The target is a bacterial protein containing a transcription activator effector binding domain, and the sequence used here may cover just one domain.

Target sequence: MVKYYQPTRLLVKSSPQPIDLGPEMFPYMELSDLRAFMSRHQIRKASDTPEEVYLYNWVDGAQGAMIFQTGCVVDQVNPDLVSSTAFRLVQLPALKVCSILYIGPFPYQKNSGWGQIDWERRAAEAGYKYTEVLYRELYHRYDFGGNNQHVTEIQISIH

The starting design, a 74-residue minibinder: KSEYAPHVTEPDAYKMVAAVLKKNGIDPDDVSPEEAEEAADFVIDFFENVDDSLTYDEQKAALFDALKEEFIDQ

Co-folded model of the target and the binder:
């Protein structure tokens, strides 16, 4: 499915170092410290936005390594407040994406089937060429009670 | 929701459980949903009662020790 997004601003944590994306990779980046920072400074997640956003940033010349950034969409934040912390403000441009809505286990779980998705083929079937400049996951709703029917979207930028 | 609303959400709790399991050589995907839920509930309860004079890093270290003792070292 093709979707269009206006520019957005994210408040995120970054992984402390590049991480190799293997099929067994799990995001260990819980957000309790980011949530505490937001609460202390009365920073709120923007309304009608995902609970969490994962950004996957390829590191040039680093053999497939990437930096994870995870956080949420925010409206307005004093950048001086954030610049003194380990947190980051990330400005995303307007986006055109190929999007897959998924109800099931999290994408990073080894039995999810996400690692077998041929994104280039799916974009071509929709009549588009994908790019590698943006890959993100949107976590809309959680279902931890035995069934793991989480509502997520996986998105890859297309031109 | 109060200023005491947990900074640790249910997703955060599950992520902390997964991190403790992996640090101790256990694949999080091999743990039953029931065991994972019990451990995640333990995390939530831990932070509701944690000594707030500690930093978050200190609180997380204490949690990791408590999770290991309660769910791994039995």
């Amino acid at each position: 499915m093709v979707k269009y997004y206006q520019p957005t601003r994210l408040l995120v944590k970054s992984s402390p170092q590049p991480i190799d994306l293997g099929p067994e990779m799990f995001p260990y980046m819980e957000l309790s410290d980011l949530r505490a920072f937001m609460s202390r400074h009365q920073i709120r997640k923007a309304s009608d936005t995902p609970e969490e956003v994962y950004l996957y940033n390829w590191v040039d010349g680093a053999q497939g390594a990437m930096i994870f950034q995870t956080g949420c969409v925010v409206d307005q934040v004093n950048p001086d407040l954030v610049s003194s912390t380990a947190f980051r403000l990330v400005q995303l441009p307007a986006l055109k994406v190929c999007s897959i809505l998924y109800i099931g286990p999290f994408p990073y779980q080894k039995n999810s089937g996400w690692g077998q998705i041929d994104w280039e083929r799916r974009a071509a079937e929709a009549g588009y060429k994908y790019t590698e400049v943006l890959y993100r996951e949107l976590y809309h709703r959680y279902d931890f009670g035995g069934n793991n029917q989480h509502v997520t979207e996986i998105q890859i930028s297309i031109h | 929701k109060s200023e005491y609303a947990p900074h640790v959400t249910e997703p955060d709790a599950y992520k902390m459980v997964a991190a403790v399991l992996k640090k101790n050589g256990i694949d999080p995907d091999d743990v039953s949903p029931e065991e994972a839920e019990e451990a995640a509930d333990f995390v939530i309860d831990f932070f509701e009662n944690v000594d707030d004079s500690l930093t978050y890093d200190e609180q997380k270290a204490a949690l990791f020790d408590a999770l290991k003792e309660e769910f791994i070292d039995q």

The site on the target includes a largely helical stretch from P23 to R40, strand residues K13, E52 and Y54, and loops around F106, K110 and F144. It mixes aromatic rings with charges of both signs.

Every structure and outcome here comes from a model's prediction, not from an experiment. Each round makes substitutions in the working design, the best binder so far, and is judged against it.

## Round 1: Position 11

Is P to L at position 11 a gain, a loss or a wash? A predicted wash. Neither the start nor this helix 1 variant can be placed reliably on the target, so there are no contacts to compare. The start remains the working design.

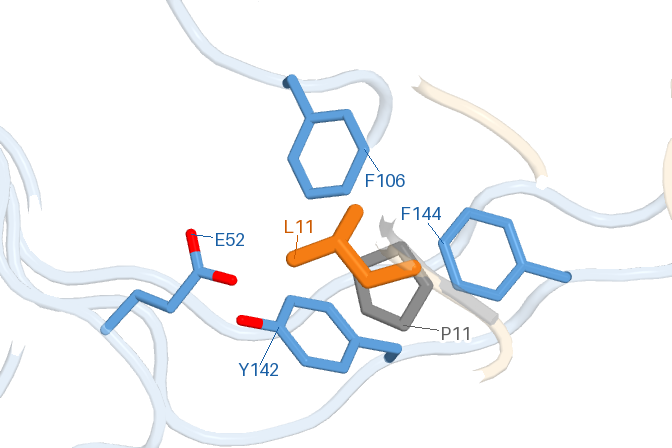
P to L at position 11, with the old side chain in gray, the new one in orange, and target E52, F106, Y142 and F144 in blue. In every panel, a dashed line is a polar contact in that particular model; the discussion ignores those that don't recur across predictions.

## Round 2: Positions 9 and 56

Is binding diminished by T to I at position 9 with Y to K at position 56? Yes, in the prediction it is. A loop loses a hydroxyl and helix 3 trades a ring for a charge, but with no dependable pose the cause is unclear. Neither is kept.

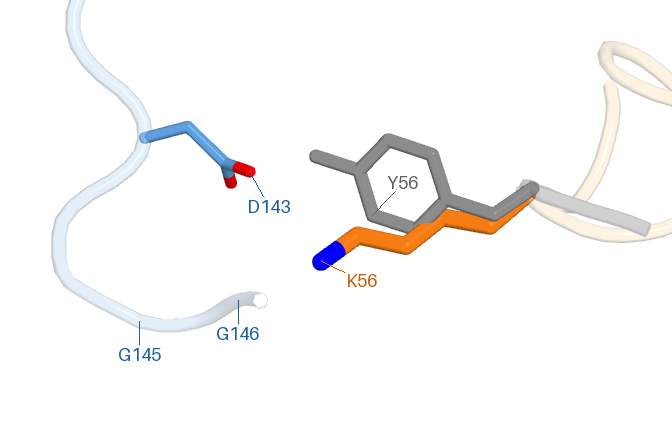
Y to K at position 56, with the old binder laid onto the new pose near target D143, G145 and G146.

## Round 3: Positions 10 and 22

Do E to Y at position 10 and K to L at position 22 weaken binding? No, predicted binding looks unaffected. Helix 1 exchanges charges for more hydrophobic side chains, yet the binder's placement stays uncertain and the working design stands.

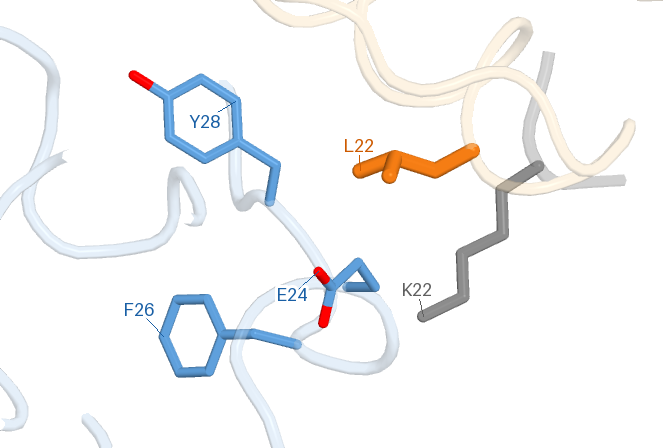
K to L at position 22, with target E24, F26 and Y28.

## Round 4: Positions 10 and 12

Is E to G at position 10 with D to G at position 12 a favourable change? No, it is modelled as unfavourable and dropped. Glycine's flexibility may loosen helix 1, though there are no trustworthy contacts to explain the result.

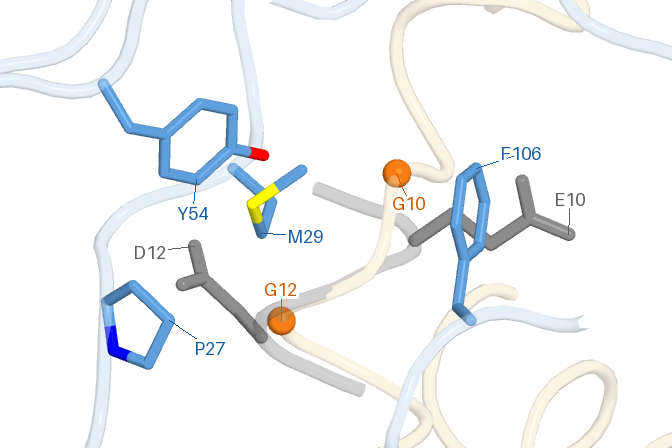
E to G at position 10 and D to G at position 12, with the old binder laid onto the new pose near target P27, M29, Y54 and F106.

## Round 5: Positions 7 and 12

What is the predicted consequence of H to F at position 7 with D to A at position 12? Decline. Both substitutions remove polar groups, but the pose is still unsettled and neither can be singled out. The working design is unchanged.

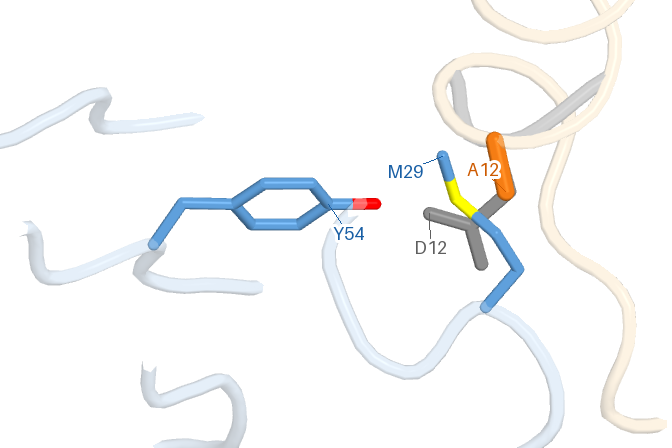
D to A at position 12, with the old binder laid onto the new pose near target M29 and Y54.

## Round 6: Positions 7 and 22

Is the effect of H to F at position 7 with K to L at position 22 positive, negative or null? Strongly positive for predicted affinity, and both enter the working design.

The binder now has a well-defined pose. Its F7 lies against target S32, R35, A36 and S39, with a backbone hydrogen bond to S32, while its L22 rests on target F26. A flat ring plausibly suits a helix face of small side chains and an arginine stalk, and leucine is a natural partner for phenylalanine. Each substitution has appeared with another partner without helping, so the credit belongs to the pair.

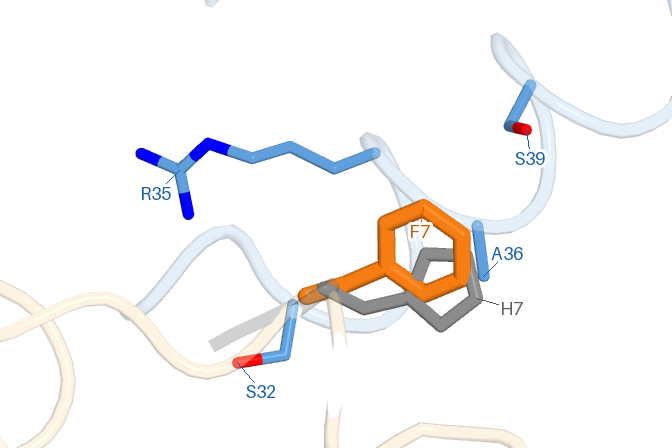
H to F at position 7, with target S32, R35, A36 and S39.

## Round 7: Position 57

A quick check on D to E at position 57: gain, loss or wash? A computed wash, and it is not kept. In helix 3, binder D57 has no lasting target contact, while the longer E57 approaches the like charge of target D33. Binder D12 also nears target E30, and binder K60 stops packing against that residue. These shifts apparently cost little.

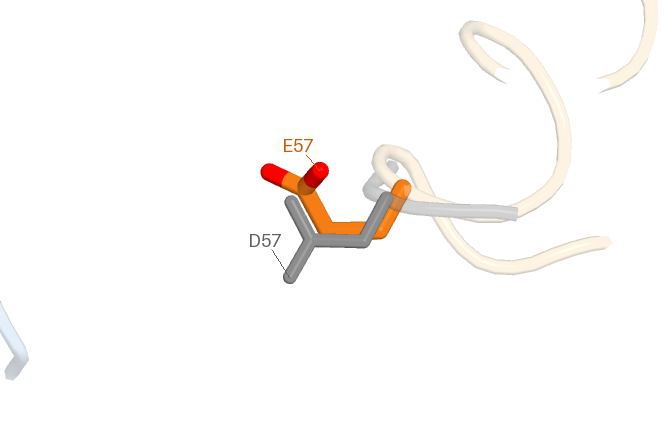
D to E at position 57, with no target residue close enough to draw.

## Round 8: Positions 10 and 12

Is binding diminished by E to M at position 10 with D to N at position 12? Yes, predicted binding falls sharply, and the pair is discarded.

In the working design, binder E10 touches target F144. Binder D12 packs against target E30, hydrogen bonds to the L31 and S32 backbone and the S32 side chain, and forms a salt bridge with R35, although it sits near acidic E52. The variant has no reliable pose. Asparagine cannot supply that salt bridge, but the change at position 10 could equally be responsible.

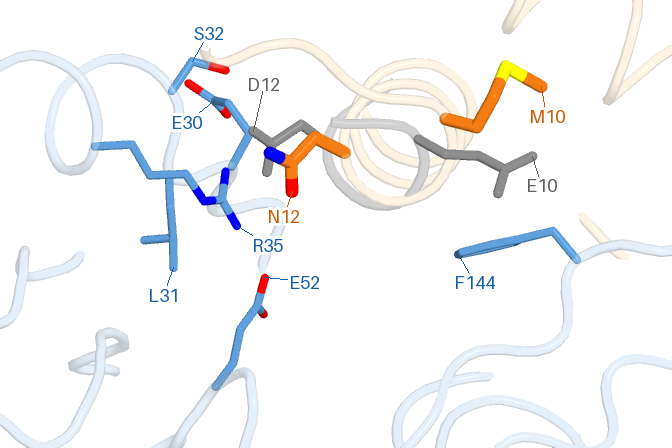
E to M at position 10 and D to N at position 12, laid onto the earlier pose with target E30, L31, S32, R35, E52 and F144.

## Round 9: Positions 9 and 12

Do T to Q at position 9 and D to R at position 12 weaken binding? Yes, greatly, according to the model, so neither stays. Binder T9 and D12 both contact target R35, and the variant no longer docks convincingly. An arginine at position 12 might repel that target residue, though its effect is not isolated.

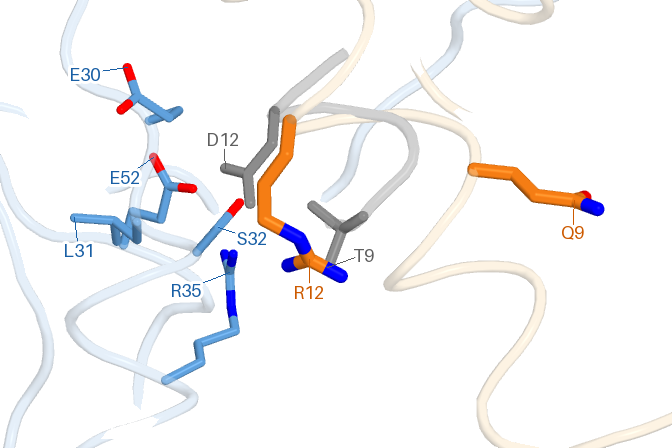
T to Q at position 9 and D to R at position 12, laid onto the earlier pose with target E30, L31, S32, R35 and E52.

## Round 10: Positions 4 and 12

Would Y to R at position 4 with D to V at position 12 be favourable? No, it is predicted to be highly unfavourable and is set aside. Binder Y4 normally leans on target D33 and A36, and the variant's placement becomes uncertain. Losing that ring may hurt, as may putting valine, a poor helix former, in helix 1.

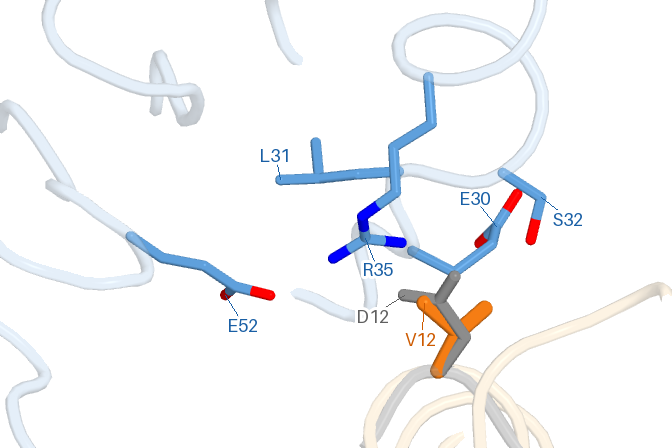
D to V at position 12, laid onto the earlier pose with target E30, L31, S32, R35 and E52.

## Round 11: Positions 12 and 27

What word sums up D to W at position 12 with D to L at position 27? Decline, and a steep one in predicted binding, so both are dropped. The binder's aspartates form salt bridges with target R35 and K110 respectively, and no clear pose survives their replacement. Lost charge pairing and tryptophan's bulk are both plausible causes.

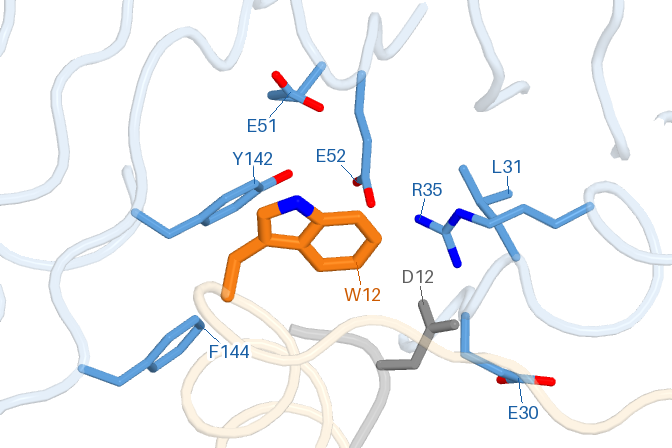
D to W at position 12, laid onto the earlier pose with target E30, L31, R35, E51, E52, Y142 and F144.

## Round 12: Positions 27 and 56

Is D to L at position 27 with Y to L at position 56 positive, negative or null for affinity? Strongly negative, as computed, and the working design stands. Binder Y56 hydrogen bonds to target E30 and lies against E30, S32 and D33. Leucine can reproduce neither that bond nor binder D27's salt bridge to target K110, which may be why the pose becomes unreliable.

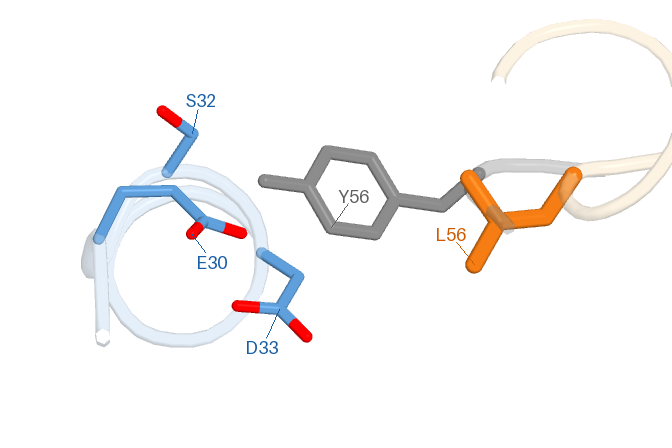
Y to L at position 56, laid onto the earlier pose with target E30, S32 and D33.

## Round 13: Positions 7 and 56

Gain, loss or wash for F to H at position 7 with Y to F at position 56? A large predicted loss, and neither is kept.

Binder H7 still touches target R35 and A36 but gives up S32 and S39. Binder F56 retains target S32 and D33 but, lacking a hydroxyl, loses the hydrogen bond to E30 along with the packing there. Elsewhere, binder D29 loses its hydrogen bond to target Q109, and binder K60 its packing against target E30. Either substitution could contribute, since similar rings need not make the same contacts.

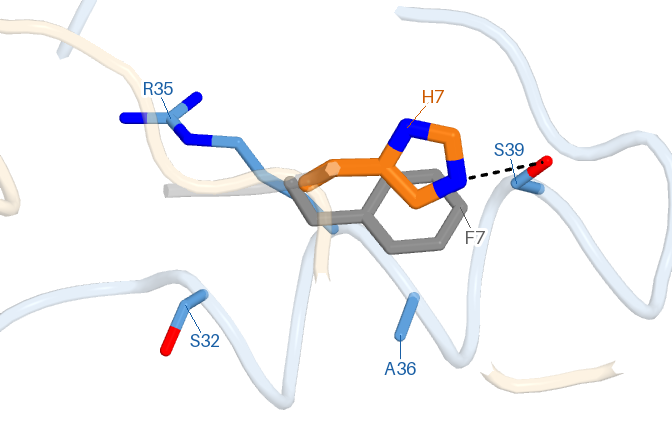
F to H at position 7, with target S32, R35, A36 and S39.

## Round 14: Position 6

Is binding diminished by P to E at position 6? No, predicted binding is enhanced, and E6 joins the working design. Neither residue makes a steady target contact, so direct interactions do not explain the gain. Elsewhere, binder A19 now meets target F26, and binder D12 nears the like charge of target E30. Removing a rigid proline may let the loop settle differently.

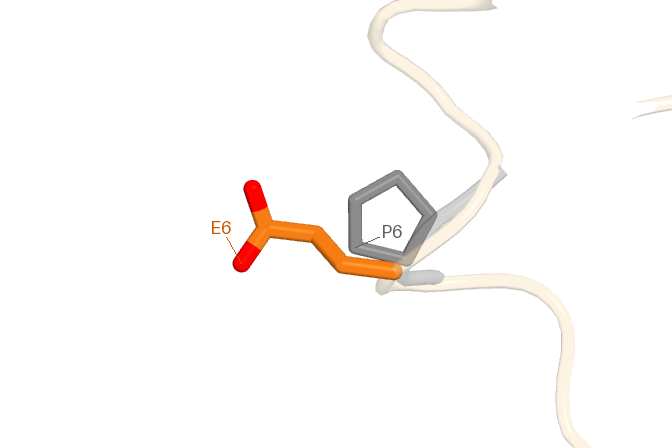
P to E at position 6, with no target residue near enough to show.

## Round 15: Position 11

Does P to D at position 11 weaken binding? No, modelled binding is about the same, so proline stays. Both side chains sit against target Y142 and F144. Binder K15 gains contact with target F144 while binder T9 loses a hydrogen bond to target R35, changes that may offset each other.

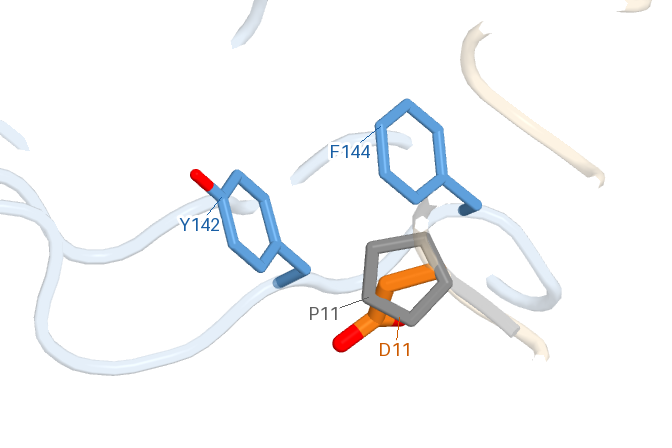
P to D at position 11, with target Y142 and F144.

## Round 16: Positions 12 and 18

Is D to M at position 12 with A to M at position 18 favourable? Yes, the prediction favours it, and both are carried forward.

Binder M12 packs against target E30 and L31. It gives up aspartate's hydrogen bonds and salt bridge, but also removes a negative charge near target E30 and E52. Binder M18 keeps alanine's contact with target F26 and reaches F106 too. Binder F7 and T9 lose hydrogen bonds to target R35, and binder Y56 slips off target S32.

Extra hydrophobic packing and reduced repulsion may outweigh these losses, though neither substitution is tested alone. Aspartate at position 12 is evidently dispensable in this setting, and every earlier setback there involved a second substitution.

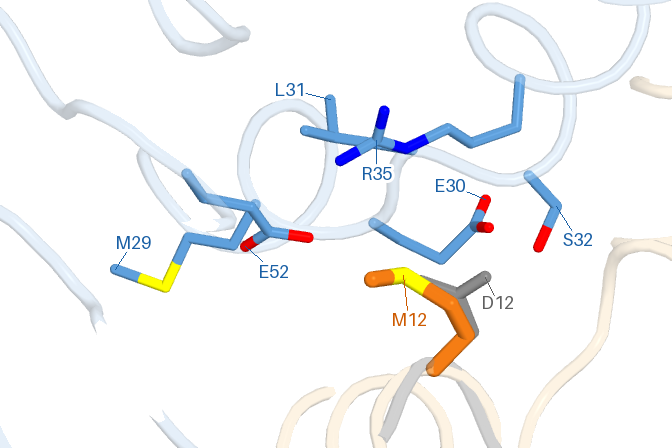
D to M at position 12, with target M29, E30, L31, S32, R35 and E52.

## Round 17: Position 10

Is the effect of E to I at position 10 positive, negative or null? Very negative for expected affinity, so glutamate stays. Binder E10 has no persistent target contact at this stage, yet the variant cannot be placed with confidence. The contacts offer no explanation. Glutamate may help stabilize the start of helix 1, where branched isoleucine could fit poorly.

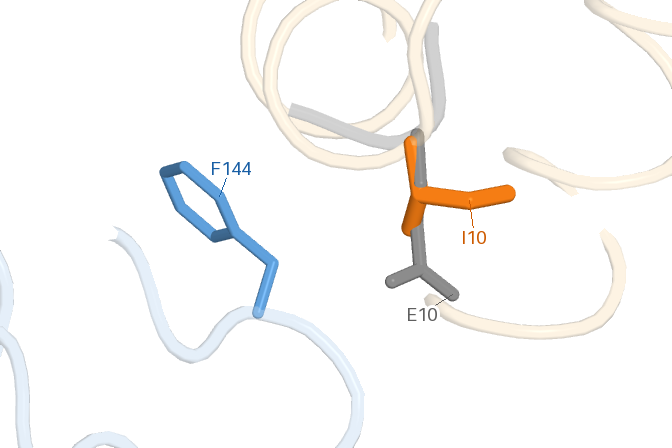
E to I at position 10, laid onto the earlier pose with target F144.

## Round 18: Positions 7 and 14

Are F to K at position 7 and Y to F at position 14 a gain, a loss or a wash? A heavy computed loss, and both are rejected. Binder F7 covers target S32, R35, A36 and S39, and binder Y14 rests on target F144 and G145, whereas the variant has no dependable pose. Lysine would replace a ring with a positive charge beside target R35, a plausible penalty, but the missing hydroxyl at position 14 may also matter.

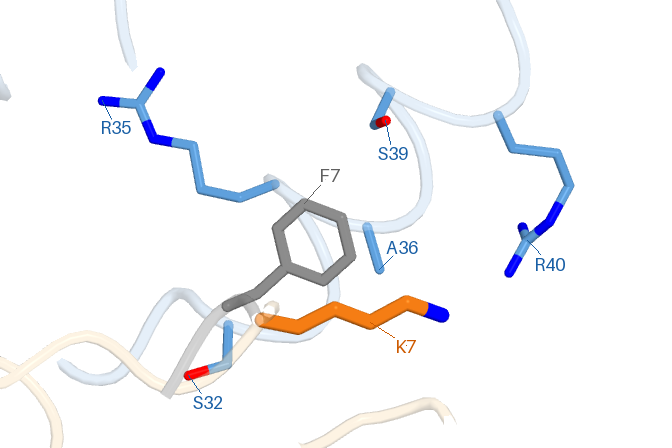
F to K at position 7, laid onto the earlier pose with target S32, R35, A36, S39 and R40.

## Round 19: Positions 7 and 27

Is binding diminished by F to V at position 7 with D to S at position 27? Yes, it is predicted to be weaker, and the working design stands.

Binder V7 touches target S32, R35 and A36 but loses S39 and the backbone hydrogen bond to S32. Binder S27 only grazes target K110, where aspartate makes a salt bridge. Binder M12 shifts from target E30 and L31 to S32 and R35, and binder K15 loses its hydrogen bond to the target M29 backbone. Reduced packing and lost charge pairing may share the blame.

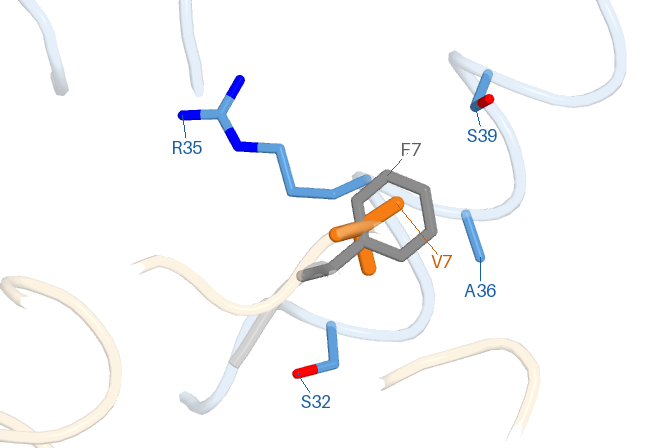
F to V at position 7, with target S32, R35, A36 and S39.

## What the target wants

The best design comes from round 16, with a confident modelled interface and far better predicted binding than the start. Its new residues are E6, F7, M12, M18 and L22.

Final sequence: KSEYAEFVTEPMAYKMVMAVLLKNGIDPDDVSPEEAEEAADFVIDFFENVDDSLTYDEQKAALFDALKEEFIDQ

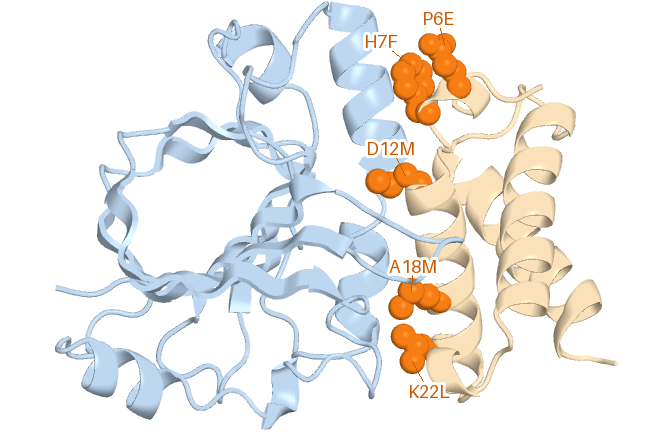
The final complex, with the target in pale blue, the binder in pale orange, and side chains that differ from the start as orange spheres.

The predictions favour a hydrophobic face on helix 1, with binder M18 and L22 against target F26 and its neighbours, and binder P11 and Y14 against the target's F144 loop. Binder M12 and M16 lie against target E30. Among them, binder K15 supplies a long, positive side chain that pairs with target E52 and hydrogen bonds to Y54, Y142 and the M29 backbone.

They also favour aromatic rings at binder positions 4, 7 and 56 along the target helix carrying S32, with phenylalanine at 7 and a tyrosine hydroxyl at 56 for target E30. Complementary charges complete the modelled interface: binder D27 and D30 with target K110, binder E3 with target R40, and binder K60 with target E30. Several of these binder residues, including K15, are never varied, so their importance is inferred from structure alone.

The predictions argue against smaller or charged residues at position 7, removing the acid at 27, and replacing the tyrosine at 56, although all that evidence comes from paired substitutions. Single substitutions show that positions without steady contacts matter too: the model prefers glutamate to proline at position 6, and strongly prefers it to isoleucine at position 10.